User: The target is small ribosomal subunit protein bS20 from Brachyspira.

Target sequence: MPNIASASKRLRQNEVRNLYNRKIKSFLNTQKKKVIKAVDSNDKNLASEEFKKYASALDKAARKSVIHANRAAAKKSDMMKKINAMN

Starting minibinder: PSREEILEAEIKESWANIAALFKARDASLAELKADAGDDKDWHALVKFLQKETDKMKKLASDTRKEFDKEKDVEKKGEIVTGLAERLLKLMQ

Predicted structure:
Amino acid sequence: MPNIASASKRLRQNEVRNLYNRKIKSFLNTQKKKVIKAVDSNDKNLASEEFKKYASALDKAARKSVIHANRAAAKKSDMMKKINAMN
Amino acid sequence: PSREEILEAEIKESWANIAALFKARDASLAELKADAGDDKDWHALVKFLQKETDKMKKLASDTRKEFDKEKDVEKKGEIVTGLAERLLKLMQ
């Protein structure tokens, strides 16, 4: 029989912050896809609205140290370039 | 210490780790909710995480009832170990 404490030690090692960081990163990717979908649909008003939400979510994630601030800034810049290139 | 004493200490530690998990998740959810403001998508994320935690708490509660009925310390250990493994799966 495996050690009784082994599974609960894994719960402790799999700390809530690490798990929530993964969920927040997945959420950020979903927000990114919404902006991309609006860009691909050539809907600049929707793309701009979705970008504001994506940028806010990136800033919140950076404040909580889920991602580094430089990475959040790079992701915002990359997406803004795509939106600015729309007609 | 005897083998039974060791098993009982490990069972107690396991339940303590599970309780600490829920306390930490509730605290983290409160922080995320406080940051949400008017962001509907952030609120939806918080609600999803709350539902996940509620499912985990129900599983733990149901498992505790089974645990309390069991008298064999080795079987009690198997019950709480199974719960911890199921909780790990739910968090993925």
């Amino acid at each position: 029989m495996p050690n009784i404490a082994s599974a609960s030690k894994r719960l402790r090692q799999n700390e809530v912050r690490n798990l929530y960081n993964r969920k927040i990163k997945s959420f950020l990717n979903t927000q990114k896809k919404k902006v991309i979908k609006a860009v691909d649909s050539n809907d600049k008003n929707l793309a701009s609205e979705e970008f504001k939400k994506y940028a806010s979510a990136l800033d919140k994630a950076a404040r909580k140290s889920v991602i580094h601030a430089n990475r959040a800034a790079a992701k915002k810049s990359d997406m803004m370039k795509k939106i600015n290139a729309m007609n | 210490p005897s083998r039974e004493e060791i098993l009982e200490a490990e069972i107690k530690e396991s339940w303590a780790n599970i309780a600490a998990l829920f306390k930490a998740r509730d605290a983290s959810l409160a922080e995320l909710k406080a940051d949400a403001g008017d962001d509907k998508d952030w609120h939806a994320l918080v609600k999803f995480l709350q539902k996940e935690t509620d499912k985990m708490k129900k599983l733990a509660s149901d498992t505790r009832k089974e645990f309390d009925k069991e008298k064999d310390v080795e079987k009690k250990g198997e019950i709480v170990t199974g719960l911890a493994e199921r909780l790990l799966k739910l968090m993925q």

Model: Every structure and outcome here is a computed prediction, with nothing measured in a lab.

User: Does A36Y/E85F in the binder strengthen binding?

Model: No, predicted binding stays about the same. A36 offers a backbone hydrogen bond to target K60, whereas Y36 lies against target F27, A57 and K60. F85 settles onto target A7, but binder S28 and W42 lose contacts, perhaps offsetting the gains. The start remains the parent sequence, which only an improved design replaces.

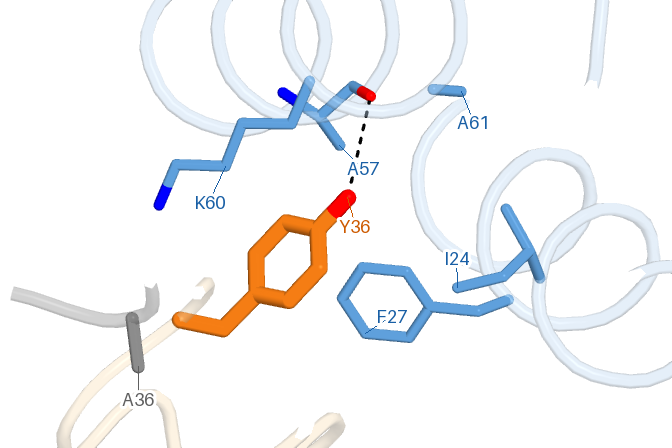
A36Y is shown with the old side chain gray, the new one orange, and target F27, A57, K60 and neighbours blue. Only one of the repeated predictions is pictured each time, with dashes for its possible hydrogen bonds; the text goes by what most predictions agree on, which may be fewer bonds.

User: Would L29M/L49V make binding worse or better?

Model: Worse, by prediction. Both leucines touch target Y20, and L49 also meets target K23. The design cannot be placed reliably, so disrupted packing is only a guess.

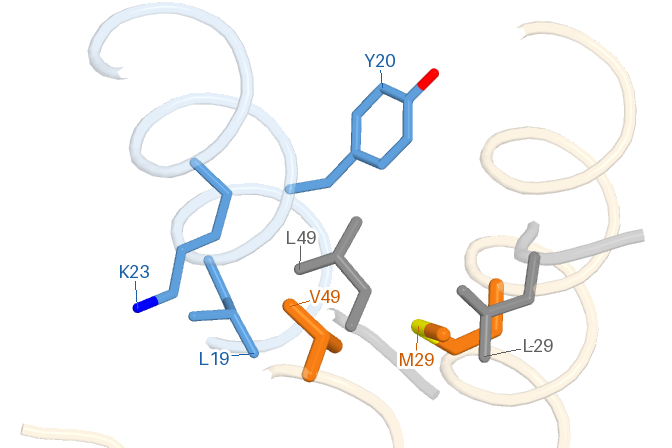
L29M/L49V is shown by target L19, Y20 and K23.

User: How does D41S affect recognition of the target?

Model: Predicted recognition suffers. D41 rests against target F27 and Q31 and forms a salt bridge with target K34. No dependable pose emerges, but losing that charge pair is a plausible cause.

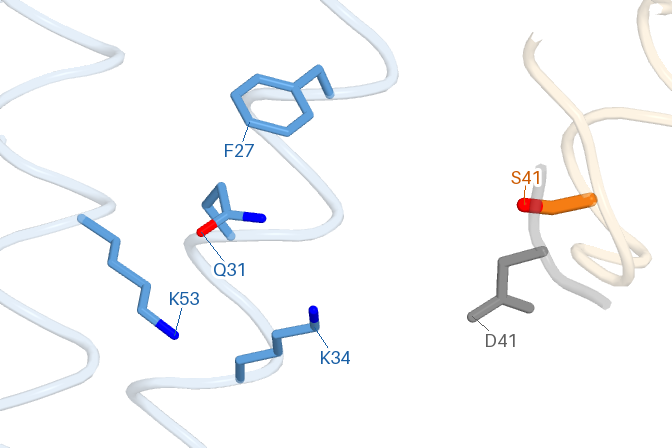
D41S is shown by target F27, Q31, K34 and K53.

User: Does L32K/E78I strengthen binding?

Model: No, modelled binding gets weaker. L32 sits against target Y20, while E78 only grazes target M1. The new arrangement is uncertain, though a charged lysine may suit the aromatic surface poorly.

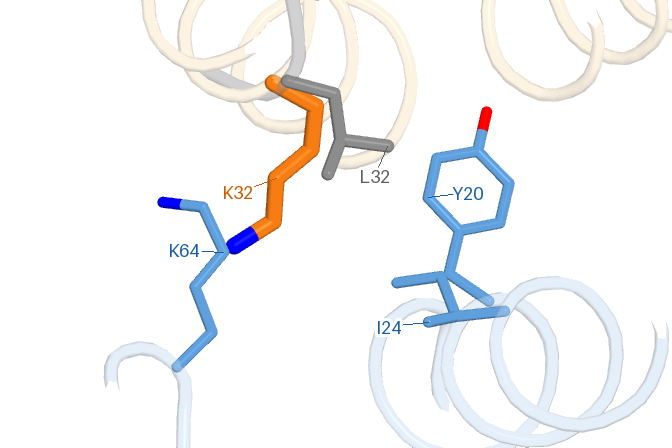
L32K is overlaid on the parent's pose by target Y20, I24 and K64.

User: Would F48Y make binding worse or better?

Model: Neither, by prediction. Both rings merely brush target K23, so the hydroxyl seems to add little.

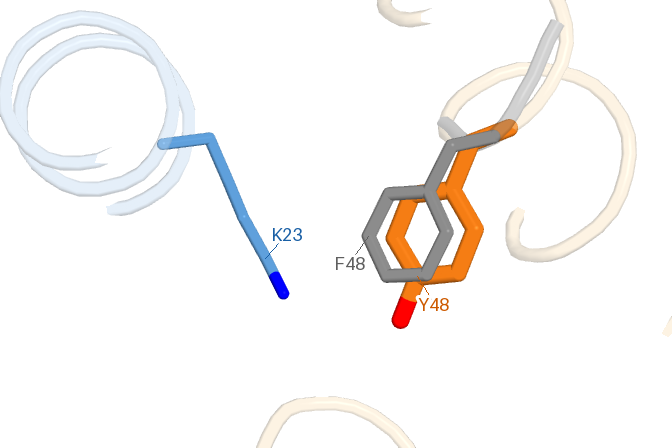
F48Y is shown by target K23.

User: What does L7A/L45F do to recognition?

Model: Predicted recognition improves. L45 meets only target F27, while F45 spans target K23, I24 and F27. Binder D41 also gains a salt bridge to target K53. Since L7A largely gives up contact with target I4, the broad ring is the likelier contributor, though neither swap is isolated. Both enter the parent sequence.

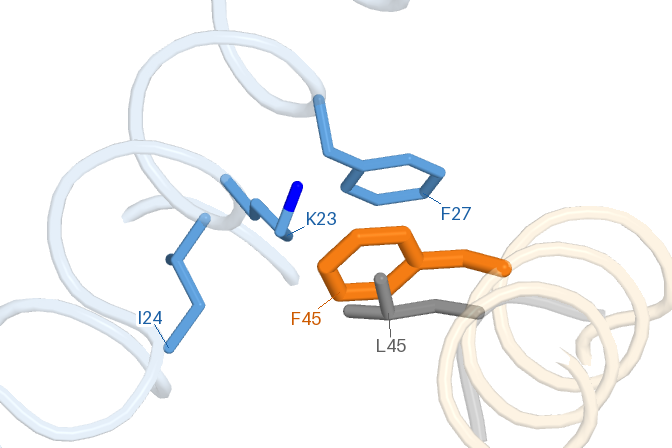
L45F is shown by target K23, I24 and F27.

User: Does R3F/F45I strengthen binding?

Model: No, predicted binding gets far weaker. I45 keeps no steady hold on the patch that F45 covers, probably because its shorter, branched side chain cannot reach. Position 3 makes no lasting target contact either way.

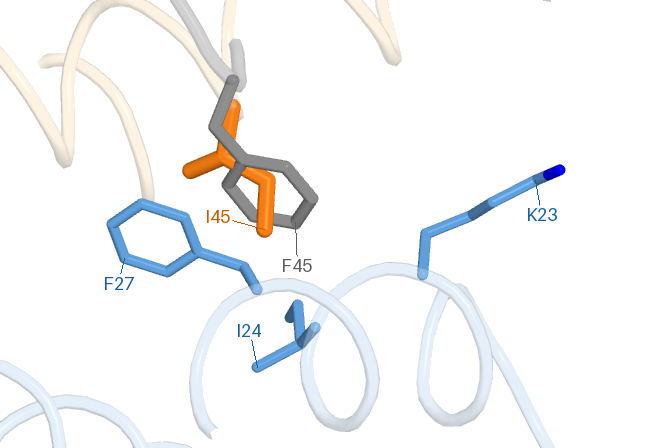
F45I is shown by target K23, I24 and F27.

User: Would N17D/L49Y make binding worse or better?

Model: Far worse, by prediction. N17 hydrogen-bonds to target S8 and touches target R12, and L49 nestles against target Y20 and K23. Aspartate loses the amide's hydrogen-bond donor and tyrosine adds bulk, but without a reliable pose either explanation is tentative.

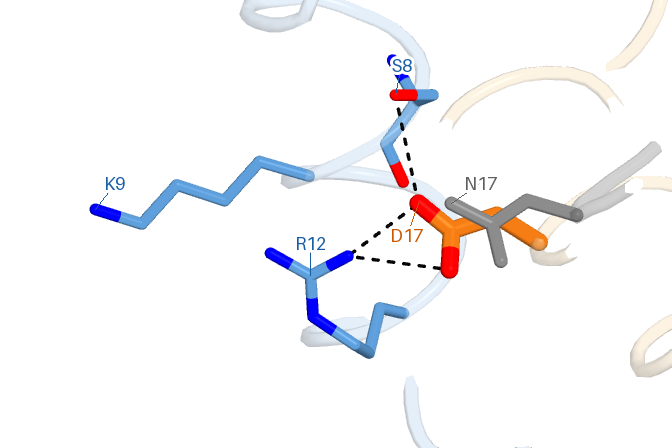
N17D is shown by target S8, K9 and R12.

User: How does E10M/A24V affect recognition?

Model: Modelled recognition looks essentially the same. M10 keeps the packing against target I4 and A5 but drops the hydrogen bond to that I4's backbone. Position 24 goes from grazing target L19 to touching target E15. Loss and gain may cancel, and the parent sequence stands.

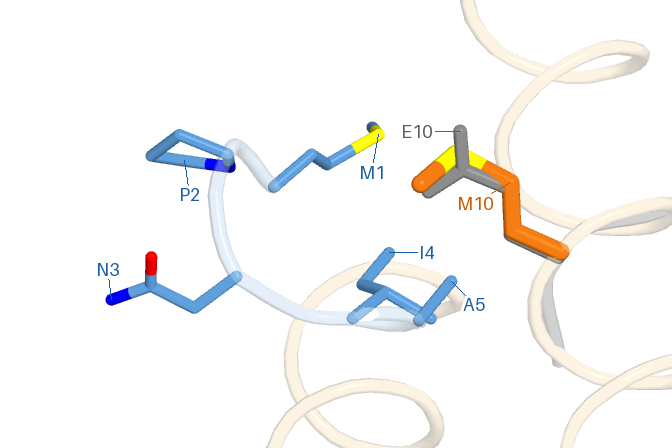
E10M is shown by target M1 through A5.

User: Does T81E strengthen binding?

Model: No, computed binding gets weaker. T81 hydrogen-bonds to the backbone of target I4. E81 bonds instead to the backbone of target S6 and A7 and packs more widely, but binder E10 loses its hold on target I4 and A5. The longer side chain may unsettle this end of the interface.

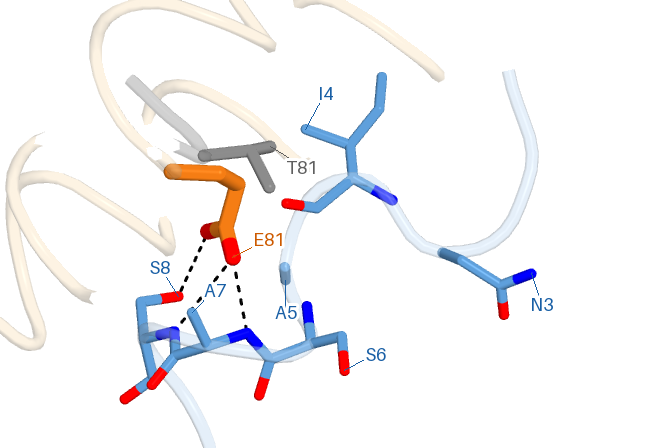
T81E is shown by target N3 through S8.

User: Would L32F/A36Y make binding worse or better?

Model: Worse, by prediction. F32 keeps target Y20 but loses target K64, while position 36 goes from skimming target K60 to pressing on it and target A57. Binder R25, S28 and L29 all stop packing against target Y20, suggesting that the added bulk disturbs that cluster.

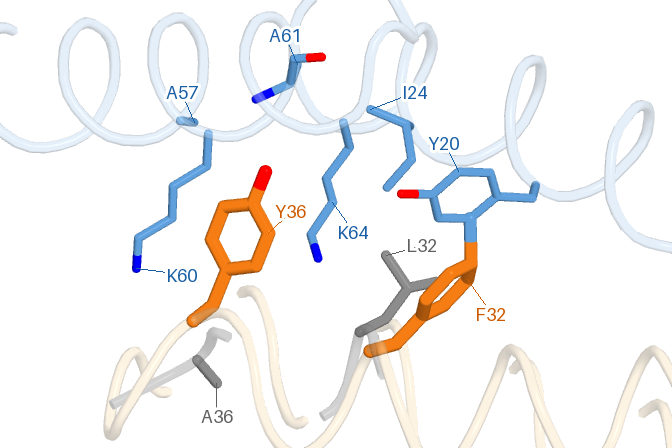
L32F/A36Y is shown by target Y20, A57, K60 and K64.

User: What does E31S/T53A do to recognition?

Model: Predicted recognition improves greatly. S31 replaces a salt bridge to target K64 with a hydrogen bond, and A53 gives up threonine's hydrogen bond to target Y20, scarcely reaching it. These contacts do not explain the gain or show which swap matters. Both join the parent sequence.

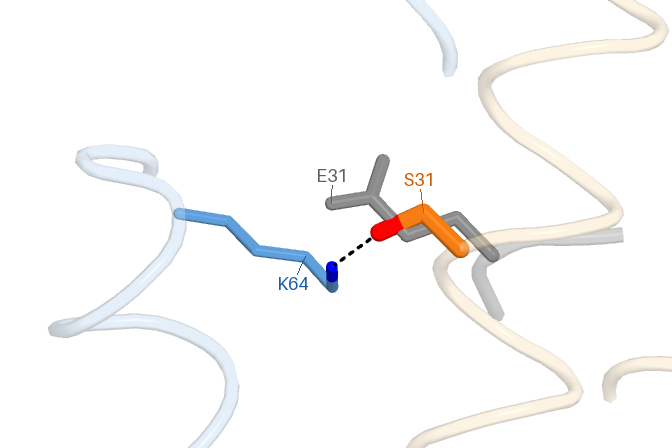
E31S is shown by target K64.

User: Does L49F/L87I strengthen binding?

Model: No, predicted binding gets much weaker. F49 still meets target Y20 and K23, and I87 still meets target L11, but binder L29 loses target Y20. Crowding by the ring is possible, though the contacts hardly account for so large a drop.

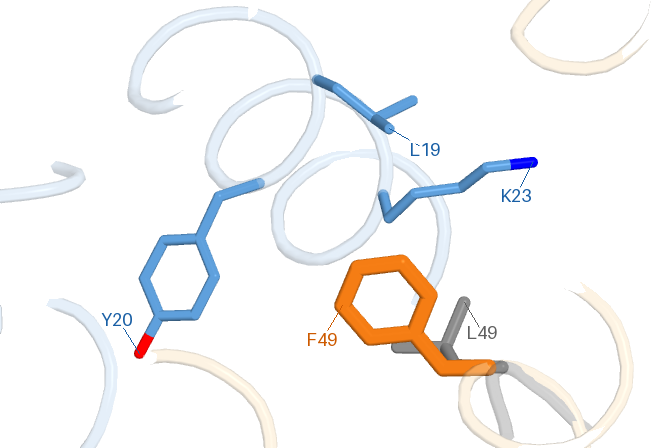
L49F is shown by target L19, Y20 and K23.

User: Would E78I alone make binding worse or better?

Model: Neither, by prediction, so it is not kept. Position 78 has no stable target contact before or after. This points to L32K as the likelier problem in the earlier pair, although the parent sequence differs.

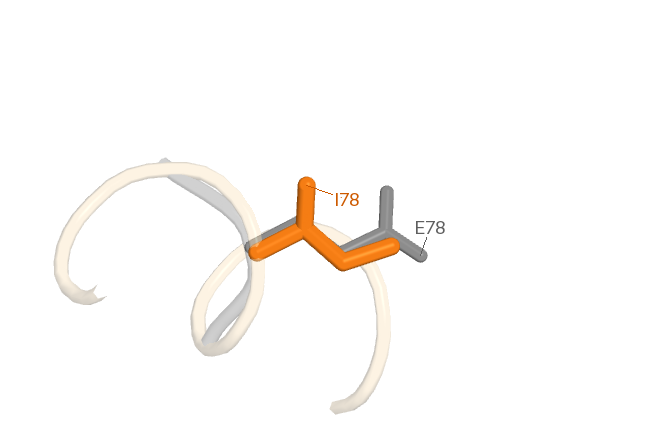
E78I is shown with no target residue close enough to draw.

User: How does R25H affect recognition?

Model: Predicted recognition improves. Like arginine, H25 touches and hydrogen-bonds to target Y20, but it also reaches target V16. Binder A24 gains contact with that valine too, and binder A7 with target M1. A compact polar ring seems to fit this surface better, and it joins the parent sequence.

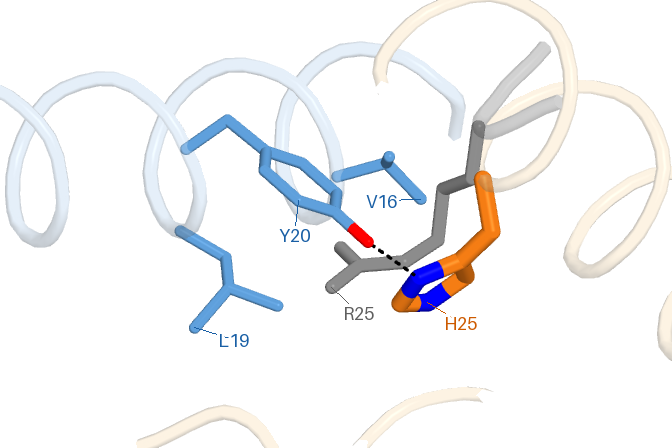
R25H is shown by target V16, L19 and Y20.

User: Does F45K/L88I strengthen binding?

Model: No, modelled binding gets weaker. K45 retains target K23 and F27 but loses target I24, and binder L32 parts from target Y20 and K64. I88 keeps leucine's contacts with target A7, R10 and L11, so suspicion falls on trading a hydrophobic ring for a positive charge beside a target lysine.

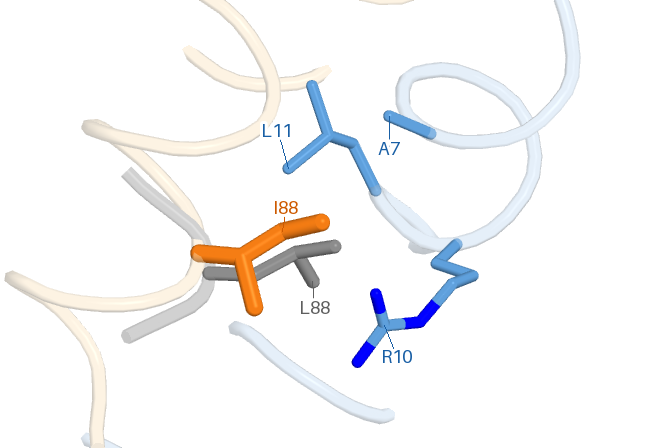
L88I is shown by target A7, R10 and L11.

User: Which design ranks highest overall?

Model: The one carrying L7A/R25H/E31S/L45F/T53A, which has a confidently modelled interface and is predicted to bind far better than the start.

Its sequence: PSREEIAEAEIKESWANIAALFKAHDASLASLKADAGDDKDWHAFVKFLQKEADKMKKLASDTRKEFDKEKDVEKKGEIVTGLAERLLKLMQ

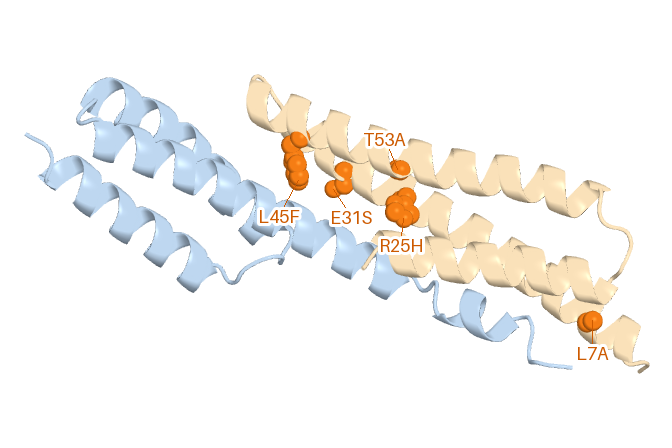
The whole complex is shown with the target pale blue, the binder pale orange, and side chains that differ from the start as orange spheres.

User: What does this target want from a binder?

Model: The predictions favor close, uncrowded packing around two target aromatics. Target F27 and its neighbours take large rings, binder W42 and F45, with acidic D41 pairing with target K34 and K53. Target Y20 takes a hydrogen-bonding histidine at binder position 25 and leucines at 29, 32 and 49. Small residues at 31 and 53 are favored as a pair, for unclear reasons.

Toward the target's N-terminus, the modelled interface uses hydrogen bonds from binder E10 and T81 to the backbone of target I4, and from binder S14 and N17 to target S8. Binder leucines 21, 87 and 88 cover target L11.

The predictions argue against binder swaps D41S and T81E. They also disfavor isoleucine or lysine at 45, valine or aromatics at 49, lysine or phenylalanine at 32, and aspartate at 17, though those cautions rest on paired swaps.